Designing a Minibinder Against ISCU: Which Changes Help, and Why

The target is the iron-sulfur cluster assembly enzyme ISCU, the scaffold protein on which cells build iron-sulfur clusters. Every structure and every outcome described here is computed, not measured, so whether any of these designs truly binds is unknown.

Target sequence: MAALRITGGRAVAALLRPGLMGLADPTAGYHKKVVDHYENPRNVGSLDKSAKNVGTGLVGAPACGDVMKLQVEVDKNGKIIDARFKTFGCGSAIASSSLATEWIKGKTVDEALKIRNTDIAKELCLPPVKLHCSMLAEDAIRAALADYKLKQDPKKEEPEKKAAKA
Starting binder sequence, 86 residues: GDEPVFTITRPGPEYTVEADITRAEFDEYRRFRDPEGLVEEIVDEMIRQFDDDDDPEEEEMLREMLEEIVSRELRRGFEEAERREQ

Predicted complex (target, then binder):
């Protein structure tokens, strides 16, 4: 992963190094699955949020330093055929987002709504101080699916001008 | 010579943003206690990694969240640096 360095108002690209999260080893103390998702995140990117079949969830815990954007593309049968994320946060937040997108691809909307933060936390073996990352990932999934469902209701786009003539 | 006083590191979706705080910036903060220019600069770079510039409401929400995050990180860094210099 690349790094961009800002010095005196000037951005300078820097090489990604071990120890970015700390002085020695940025993976120290993280479970192997967190390290894998941090170093090889799945489904990073974005989808066209204006598309009717795309749901977007933007959630954050600013006091904890995490912001997650998660998007889903759903087909006519209610199956999630693509999922993308962009996250600022610690390794646990990035890993939780990455795992969430990996898990929801191929599931129906109803199946994806059953994913709980505890499932994510157990899979990643998150320490107690990082459990909020899995909660935020669950929130991101729910927000994206809620946005998708809202777009499927044509009555939500009703023009009010016609009511005056009926 | 040109070592930063401290560095803010924010891992992002495509790349990590590392903001070095110079001696001059630290000295200015100690005088005026106003980090807003630094906050804005760092947040501007973080926002570049999100592609949805066409939705002003989403961008505003995102900016507000990132500004709070960066402001907290800068205040922590400045406080730690001040303790080191006592």

The starting design is predicted to sit on ISCU with two strands and two helices. In its second strand, T16, E18 and D20 pair backbone to backbone with the target's N-terminal segment at A2, L4 and I6, while E18 and D20 also form salt bridges with the target's R5. In helix 2, F50 packs on the target's K69, K86 and F88. In helix 3, M65 lies against the target's L58, P62 and V67, and E58 forms salt bridges with the target's K49 and K69. This is the first working design, and each variant below is compared with the working design of its moment.

What follows from combining G12A in strand 1 with M61L and M65Y in helix 3? Predicted binding is stronger, and all three substitutions are carried forward. M65 packs on the target's L58, P62 and V67; Y65 packs on V59, G60, P62 and V67, and its side chain adds a hydrogen bond to the backbone of G60. A12 gains packing on the target's F88 and a backbone hydrogen bond to R17, while L61 packs on L58, which M61 only grazes. The whole pose also shifts, costing E14 its salt bridge with the target's K86. A likely reason is that tyrosine offers both an aromatic ring and a polar group, but the three changes arrive together and cannot be ranked.

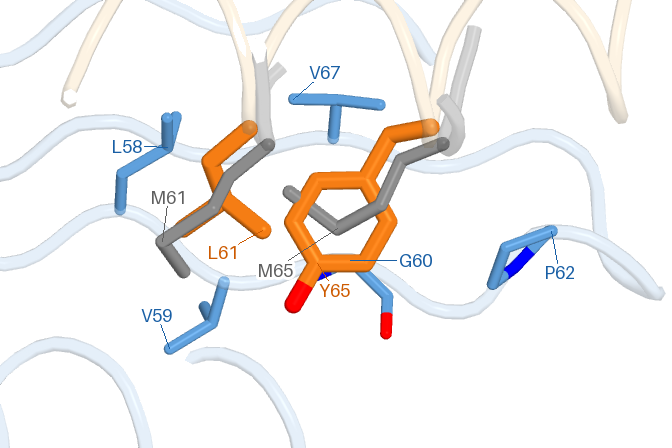
Close-up of M61L and M65Y, with old side chains in gray, new ones in orange and the target's L58, V59, G60, P62 and V67 in blue. In every panel, a dashed line is a polar contact in that particular model; only those that persist from model to model count as bonds in the text.

Suppose the working design now takes L38F in helix 2, with E58A and Y65F in helix 3: what becomes of affinity? The variant is expected to reduce it sharply, so the working design stands. F65 keeps all of Y65's packing but loses the hydrogen bond to the backbone of the target's G60. A58 loses the salt bridges that E58 makes with the target's K49 and K69. Position 38 has no steady target contact either way. The likeliest cost is lost polar and charged contacts, since alanine and phenylalanine cannot replace them, though the shares of E58A and Y65F stay unresolved.

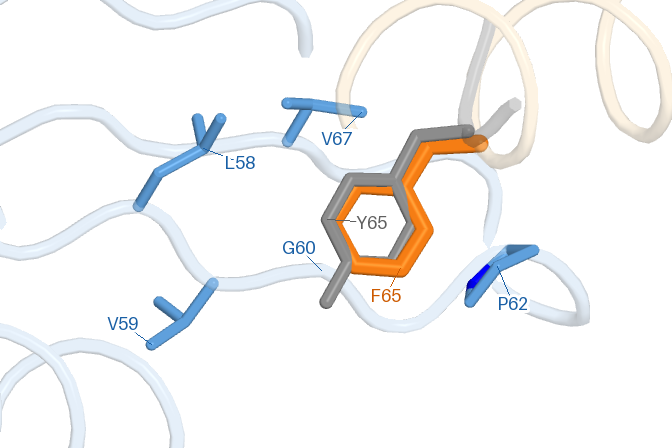
Close-up of Y65F, with the target's L58, V59, G60, P62 and V67 drawn.

How does the interface respond to D52S, in the loop after helix 2, together with Y65R in helix 3? Predicted binding is far weaker, and neither substitution is kept. D52 forms a salt bridge with the target's K69, whereas S52 makes no lasting contact. R65 still packs on the target's G60 and V67, but loses V59, P62 and the hydrogen bond to G60's backbone. Plausibly, a charged arginine suits this largely nonpolar patch less well than tyrosine does, and uncharged serine cannot form a salt bridge with a lysine.

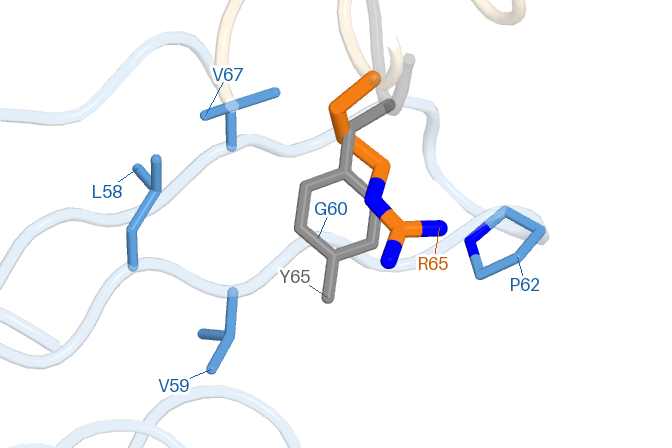
Close-up of Y65R, with the target's L58, V59, G60, P62 and V67 drawn.

What if strand 1 takes R10K and the loop beside it takes P13I and E14I? A large loss of affinity is expected, and the working design is unchanged. Before the change, the side chain of R10 hydrogen-bonds to the backbone of the target's G65 and packs on F88, P13 packs on P41, V44, F85 and I94, and E14 packs on V44. The prediction finds no dependable placement for the variant, so its new contacts cannot be read. Nor can the loss be pinned on one of the three; R10K, at least, keeps the positive charge.

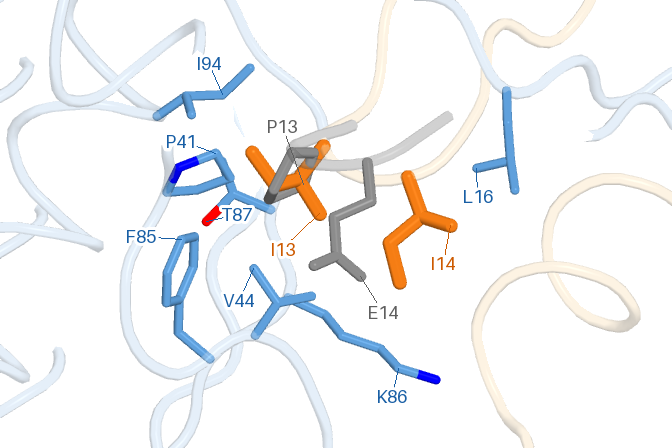
Close-up of P13I and E14I, with the target's L16, P41, V44, F85, K86, T87 and I94 drawn.

Can V17F in strand 2, F50V in helix 2 and L66V in helix 3 be accommodated together? The variant is expected to reduce affinity greatly, and nothing is carried forward. In the working design, F50 packs on the target's K69, K86, T87 and F88, V17 packs on F88, and L66 lightly contacts V67 and F88. The variant's placement is too uncertain to show what replaces these contacts. One inference is that valine is too small to cover the surface that F50 covers, but the other two substitutions may contribute.

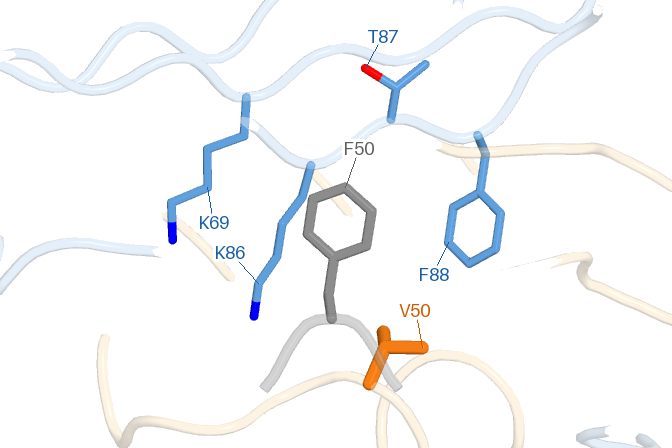
Close-up of F50V, with the variant laid onto the earlier design's pose and the target's K69, K86, T87 and F88 drawn.

Strand 2 runs close to the target's A13, A14 and V12, so what do T16I and E18P do there? Predicted binding is much weaker, and the working design holds. T16 and E18 make only light contacts, with A13 and A14 and with V12 respectively; I16 and P18 make no steady ones. The pose moves, and D20 loses its salt bridge with the target's R5. Proline has no backbone N–H to offer, which probably makes it a poor fit in a strand, though T16I is not tested apart from it.

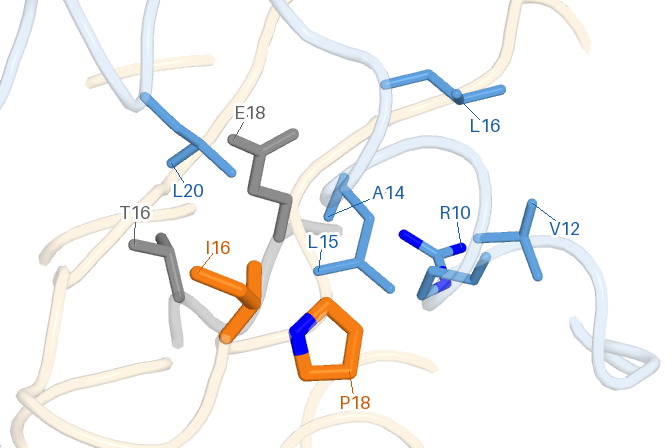
Close-up of T16I and E18P, with the target's R10, V12, A14, L15, L16 and L20 drawn.

What is the effect of A12K in strand 1 with T16H and D20Y in strand 2? Affinity is expected to fall heavily, so all three are set aside. K12 hydrogen-bonds to the target's N40, but A12's backbone hydrogen bond to R17 and its packing on F88 are gone. H16 packs on I94. Y20 packs on the target's A3 and R5, yet D20's salt bridge with R5 is lost, as expected when an uncharged side chain replaces an acid. The pose shifts too, and R10 and P11 lose their contacts with the target's G65, F88 and G89.

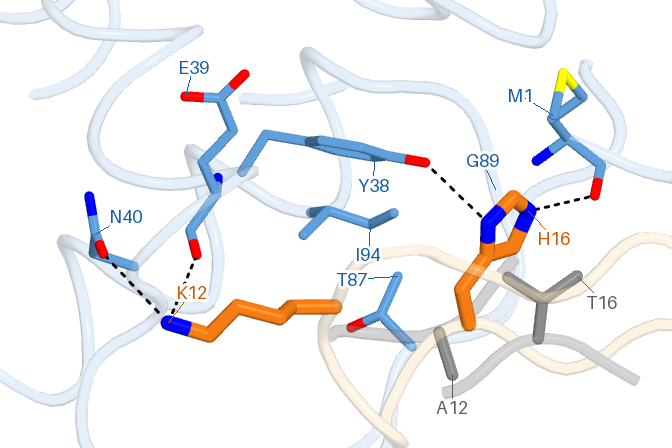
Close-up of A12K and T16H, with the old binder laid onto the new pose and the target's M1, Y38, E39, N40, T87, G89 and I94 drawn.

Does it matter if D53E lengthens an acid in the loop and E68L removes one from helix 3? Predicted binding is about the same, and the working design is retained. D53 packs on the target's K49, while E53 lightly contacts L47, D48 and K49. Both E68 and L68 pack on the target's P62, which suggests that this contact does not depend on charge. Elsewhere, R10 gives up its packing on F88.

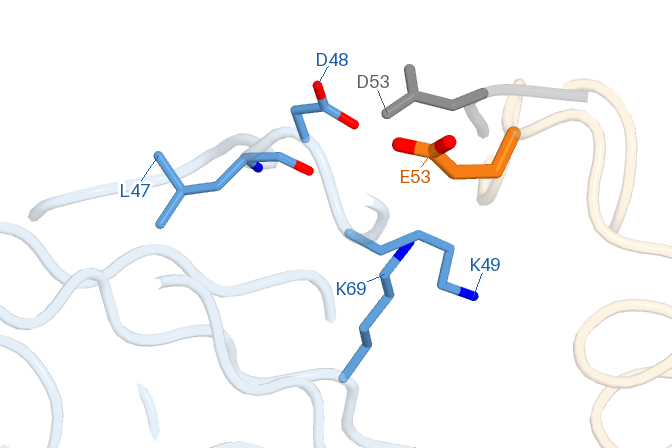
Close-up of D53E, with the target's L47, D48, K49 and K69 drawn.

Would two aromatic side chains, from A12Y in strand 1 and E14Y in the neighboring loop, serve this surface? The variant is expected to reduce affinity by a wide margin, and the working design remains. Y12 packs on the target's K86, T87 and F88, and Y14 on P41 and V44, so both side chains pack on more of the target than A12 and E14 do. Against that, A12's backbone hydrogen bond to the target's R17 disappears, as does Y15's packing on F88. Perhaps tyrosine is simply too bulky for position 12, but the contacts alone do not settle it.

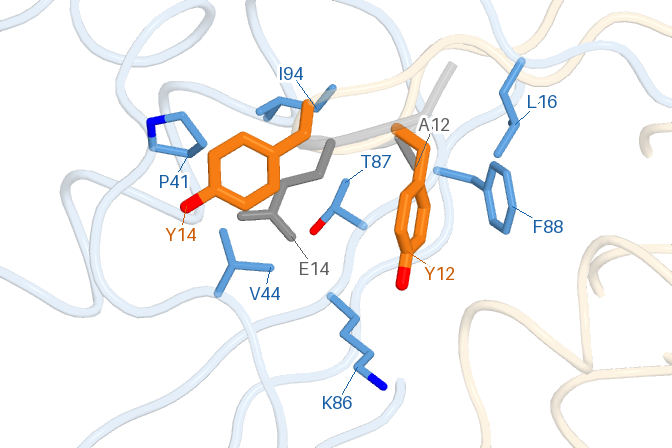
Close-up of A12Y and E14Y, with the target's L16, P41, V44, K86, T87, F88 and I94 drawn.

What do the gentler changes E14D, in the loop, and V17M, in strand 2, bring? Predicted binding is weaker, though not drastically so, and the working design stays in place. E14 packs on the target's V44, while D14 only brushes P41 and V44, in keeping with its shorter side chain. M17 keeps V17's packing on F88 and adds L4 and I6. R10 loses its packing on F88. More contact at position 17 thus does not rescue the pair.

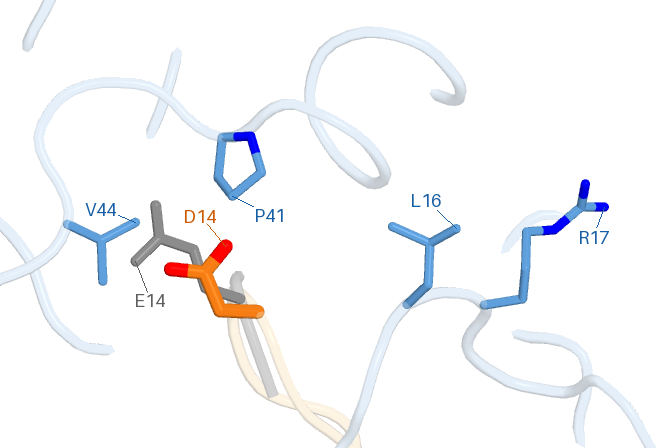
Close-up of E14D, with the target's L16, R17, P41 and V44 drawn.

How much rests on Y15 in strand 2, if Y15G is paired with E25D in helix 1? Affinity is expected to drop severely, so the working design is kept. Y15 packs on the target's F88; G15 has only light contacts with I6, T7 and G9. D25 gains packing on the target's M1 and a side-chain hydrogen bond to its backbone, where E25 merely grazes G9 and R10. The pose shifts, and P13 loses the target's I94. Glycine has no side chain with which to replace the aromatic packing, a probable part of the loss.

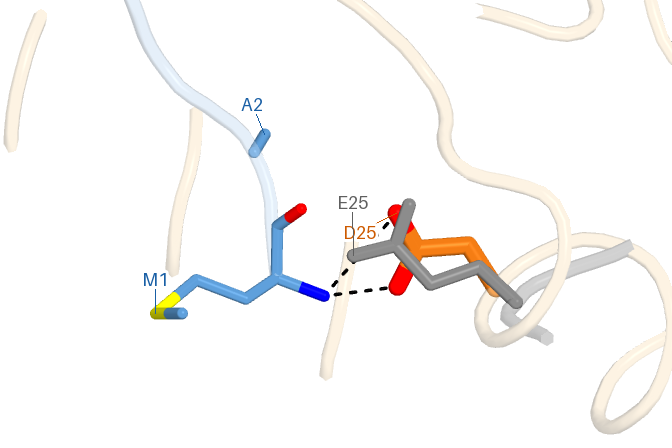
Close-up of E25D, with the old binder laid onto the new pose and the target's M1 and A2 drawn.

What happens when three acidic positions change at once, through E25D in helix 1, D55E in the loop and E58K in helix 3? Predicted binding is far weaker, and none of the three is adopted. In the working design, D55 forms a salt bridge with the target's K49, and E58 forms salt bridges with K49 and K69. No trustworthy placement emerges for the variant. Of the three, only E58K reverses a charge, and lysine facing two target lysines would be expected to repel them.

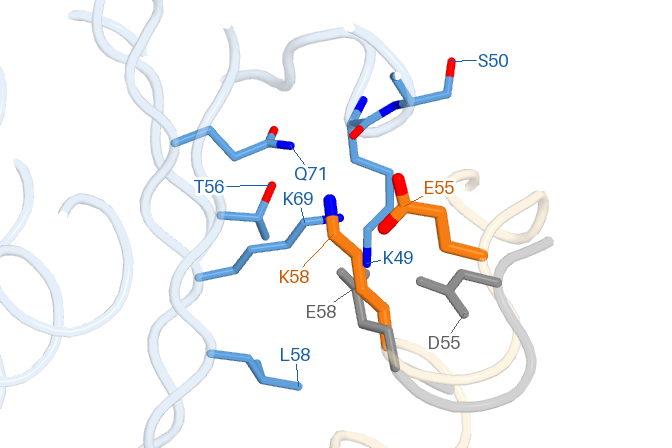
Close-up of D55E and E58K, with the variant laid onto the earlier design's pose and the target's K49, S50, T56, L58, K69 and Q71 drawn.

If E58M puts an uncharged side chain in helix 3 and I42L swaps one nonpolar residue for another in helix 2, where does affinity go? Steeply down, according to the prediction, and the working design is not replaced. M58 packs on the target's L58 and K69, but E58's salt bridges with K49 and K69 are lost, and methionine has no charge to restore them. L42 lightly contacts the target's V12, where I42 has no steady partner. A12 and Y15 also lose their packing on F88, and P13 loses I94.

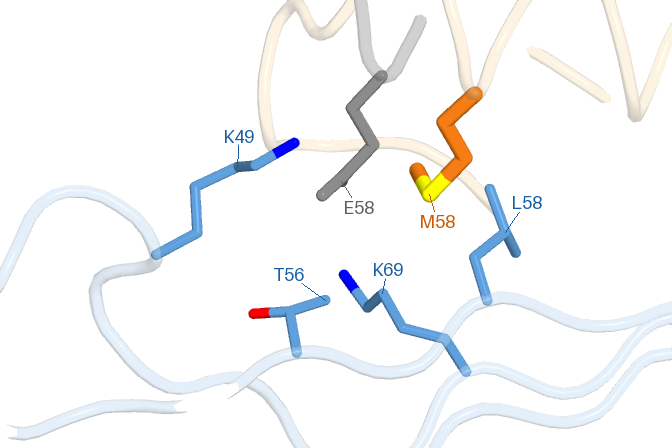
Close-up of E58M, with the target's K49, T56, L58 and K69 drawn.

Next, what do V17A in strand 2, E41L in helix 2 and L61M in helix 3 do together? The variant is expected to reduce affinity strongly, and the working design continues as it is. V17 packs on the target's F88, L61 packs on L58, and E41 makes light contact with R10 and A11. Again the predicted placement is unreliable, so the new contacts say nothing. Alanine's smaller side chain would offer F88 less to pack against, but that is only one of three possible causes.

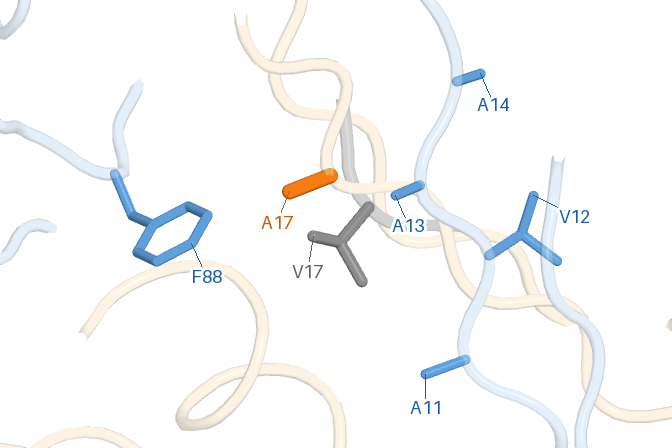
Close-up of V17A, with the variant laid onto the earlier design's pose and the target's A11, V12, A13, A14 and F88 drawn.

What can E36S in helix 2 and D51M in the loop after it do, when neither position has a steady contact with the target? The pair is expected to enhance affinity, and both substitutions join the working design. S36 and M51 make no lasting target contact either. Elsewhere, E25 gains a salt bridge with the target's R10, F50 gains packing on L58, and D55 loses its packing on K49. The contacts do not explain how the two substitutions produce this predicted gain.

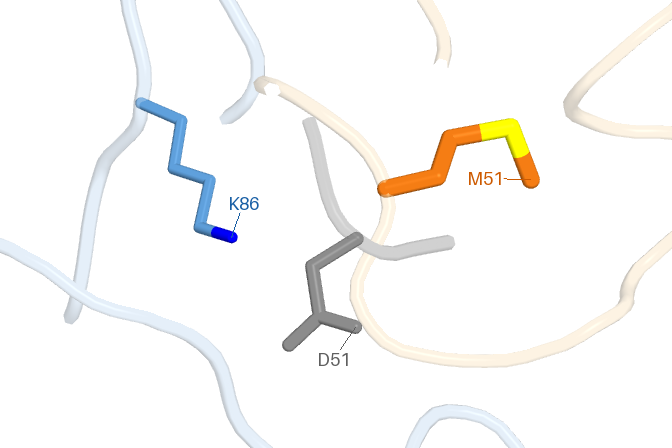
Close-up of D51M, with the target's K86 drawn.

With E25 and E41 now both forming salt bridges with the target's R10, what do E25D in helix 1 and E41M in helix 2 change? Predicted affinity is essentially level, and the working design is left as it was. D25 forms side-chain hydrogen bonds to the backbone of the target's M1 and A2, and M41 packs on A2 and L4. The pose shifts, and strand 2 trades its backbone pairing with L15 and A13 for pairing with T7. The new contacts appear to compensate for the lost salt bridges.

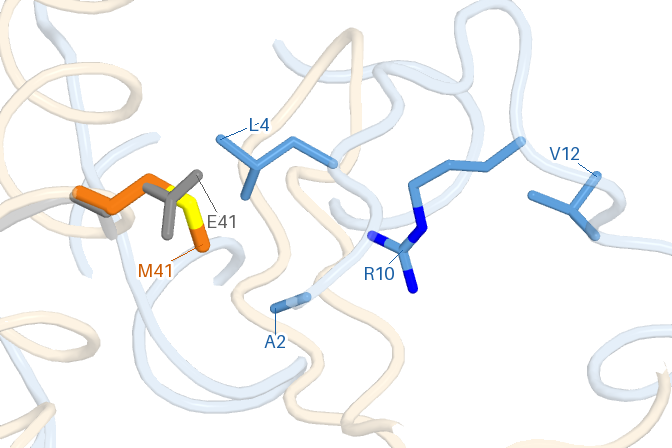
Close-up of E41M, with the target's A2, L4, R10 and V12 drawn.

The best design overall is therefore the start plus G12A, M61L, M65Y, E36S and D51M. Its predicted binding is far stronger than the starting design's, and its computed placement is confident.

Final binder sequence: GDEPVFTITRPAPEYTVEADITRAEFDEYRRFRDPSGLVEEIVDEMIRQFMDDDDPEEEELLREYLEEIVSRELRRGFEEAERREQ

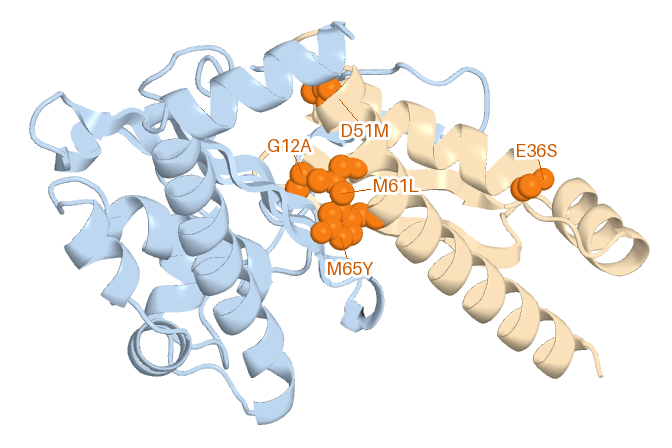
The whole final complex, with the target in pale blue, the binder in pale orange and the side chains that differ from the start as orange spheres.

What, then, does this target want from a binder? The predictions favor a tyrosine at position 65, where the ring packs on the target's V59, G60, P62 and V67 and the side chain hydrogen-bonds to G60's backbone; phenylalanine and arginine both appear in much weaker predicted variants. They favor an acid at position 58, facing the target's K49 and K69, since alanine, lysine and methionine all accompany large predicted losses. Acids at 52 and 55 also face lysines, though their own shares are less certain.

Around the target's F88, the predictions favor small A12, aromatic Y15, modest V17 and broad F50. Larger side chains at 12, and both larger and smaller ones at 17, come with weaker predictions. The loop at P13 and E14 is best left alone: isoleucine, tyrosine and aspartate at 14 all coincide with predicted losses. Positions 53 and 68 look tolerant, while 36 and 51 can matter without touching the target. Things to avoid are uncharged or positive side chains opposite the target's lysines, proline in strand 2, and the assumption that more contact means stronger predicted binding. Because every variant combines substitutions, these are leanings, not isolated effects.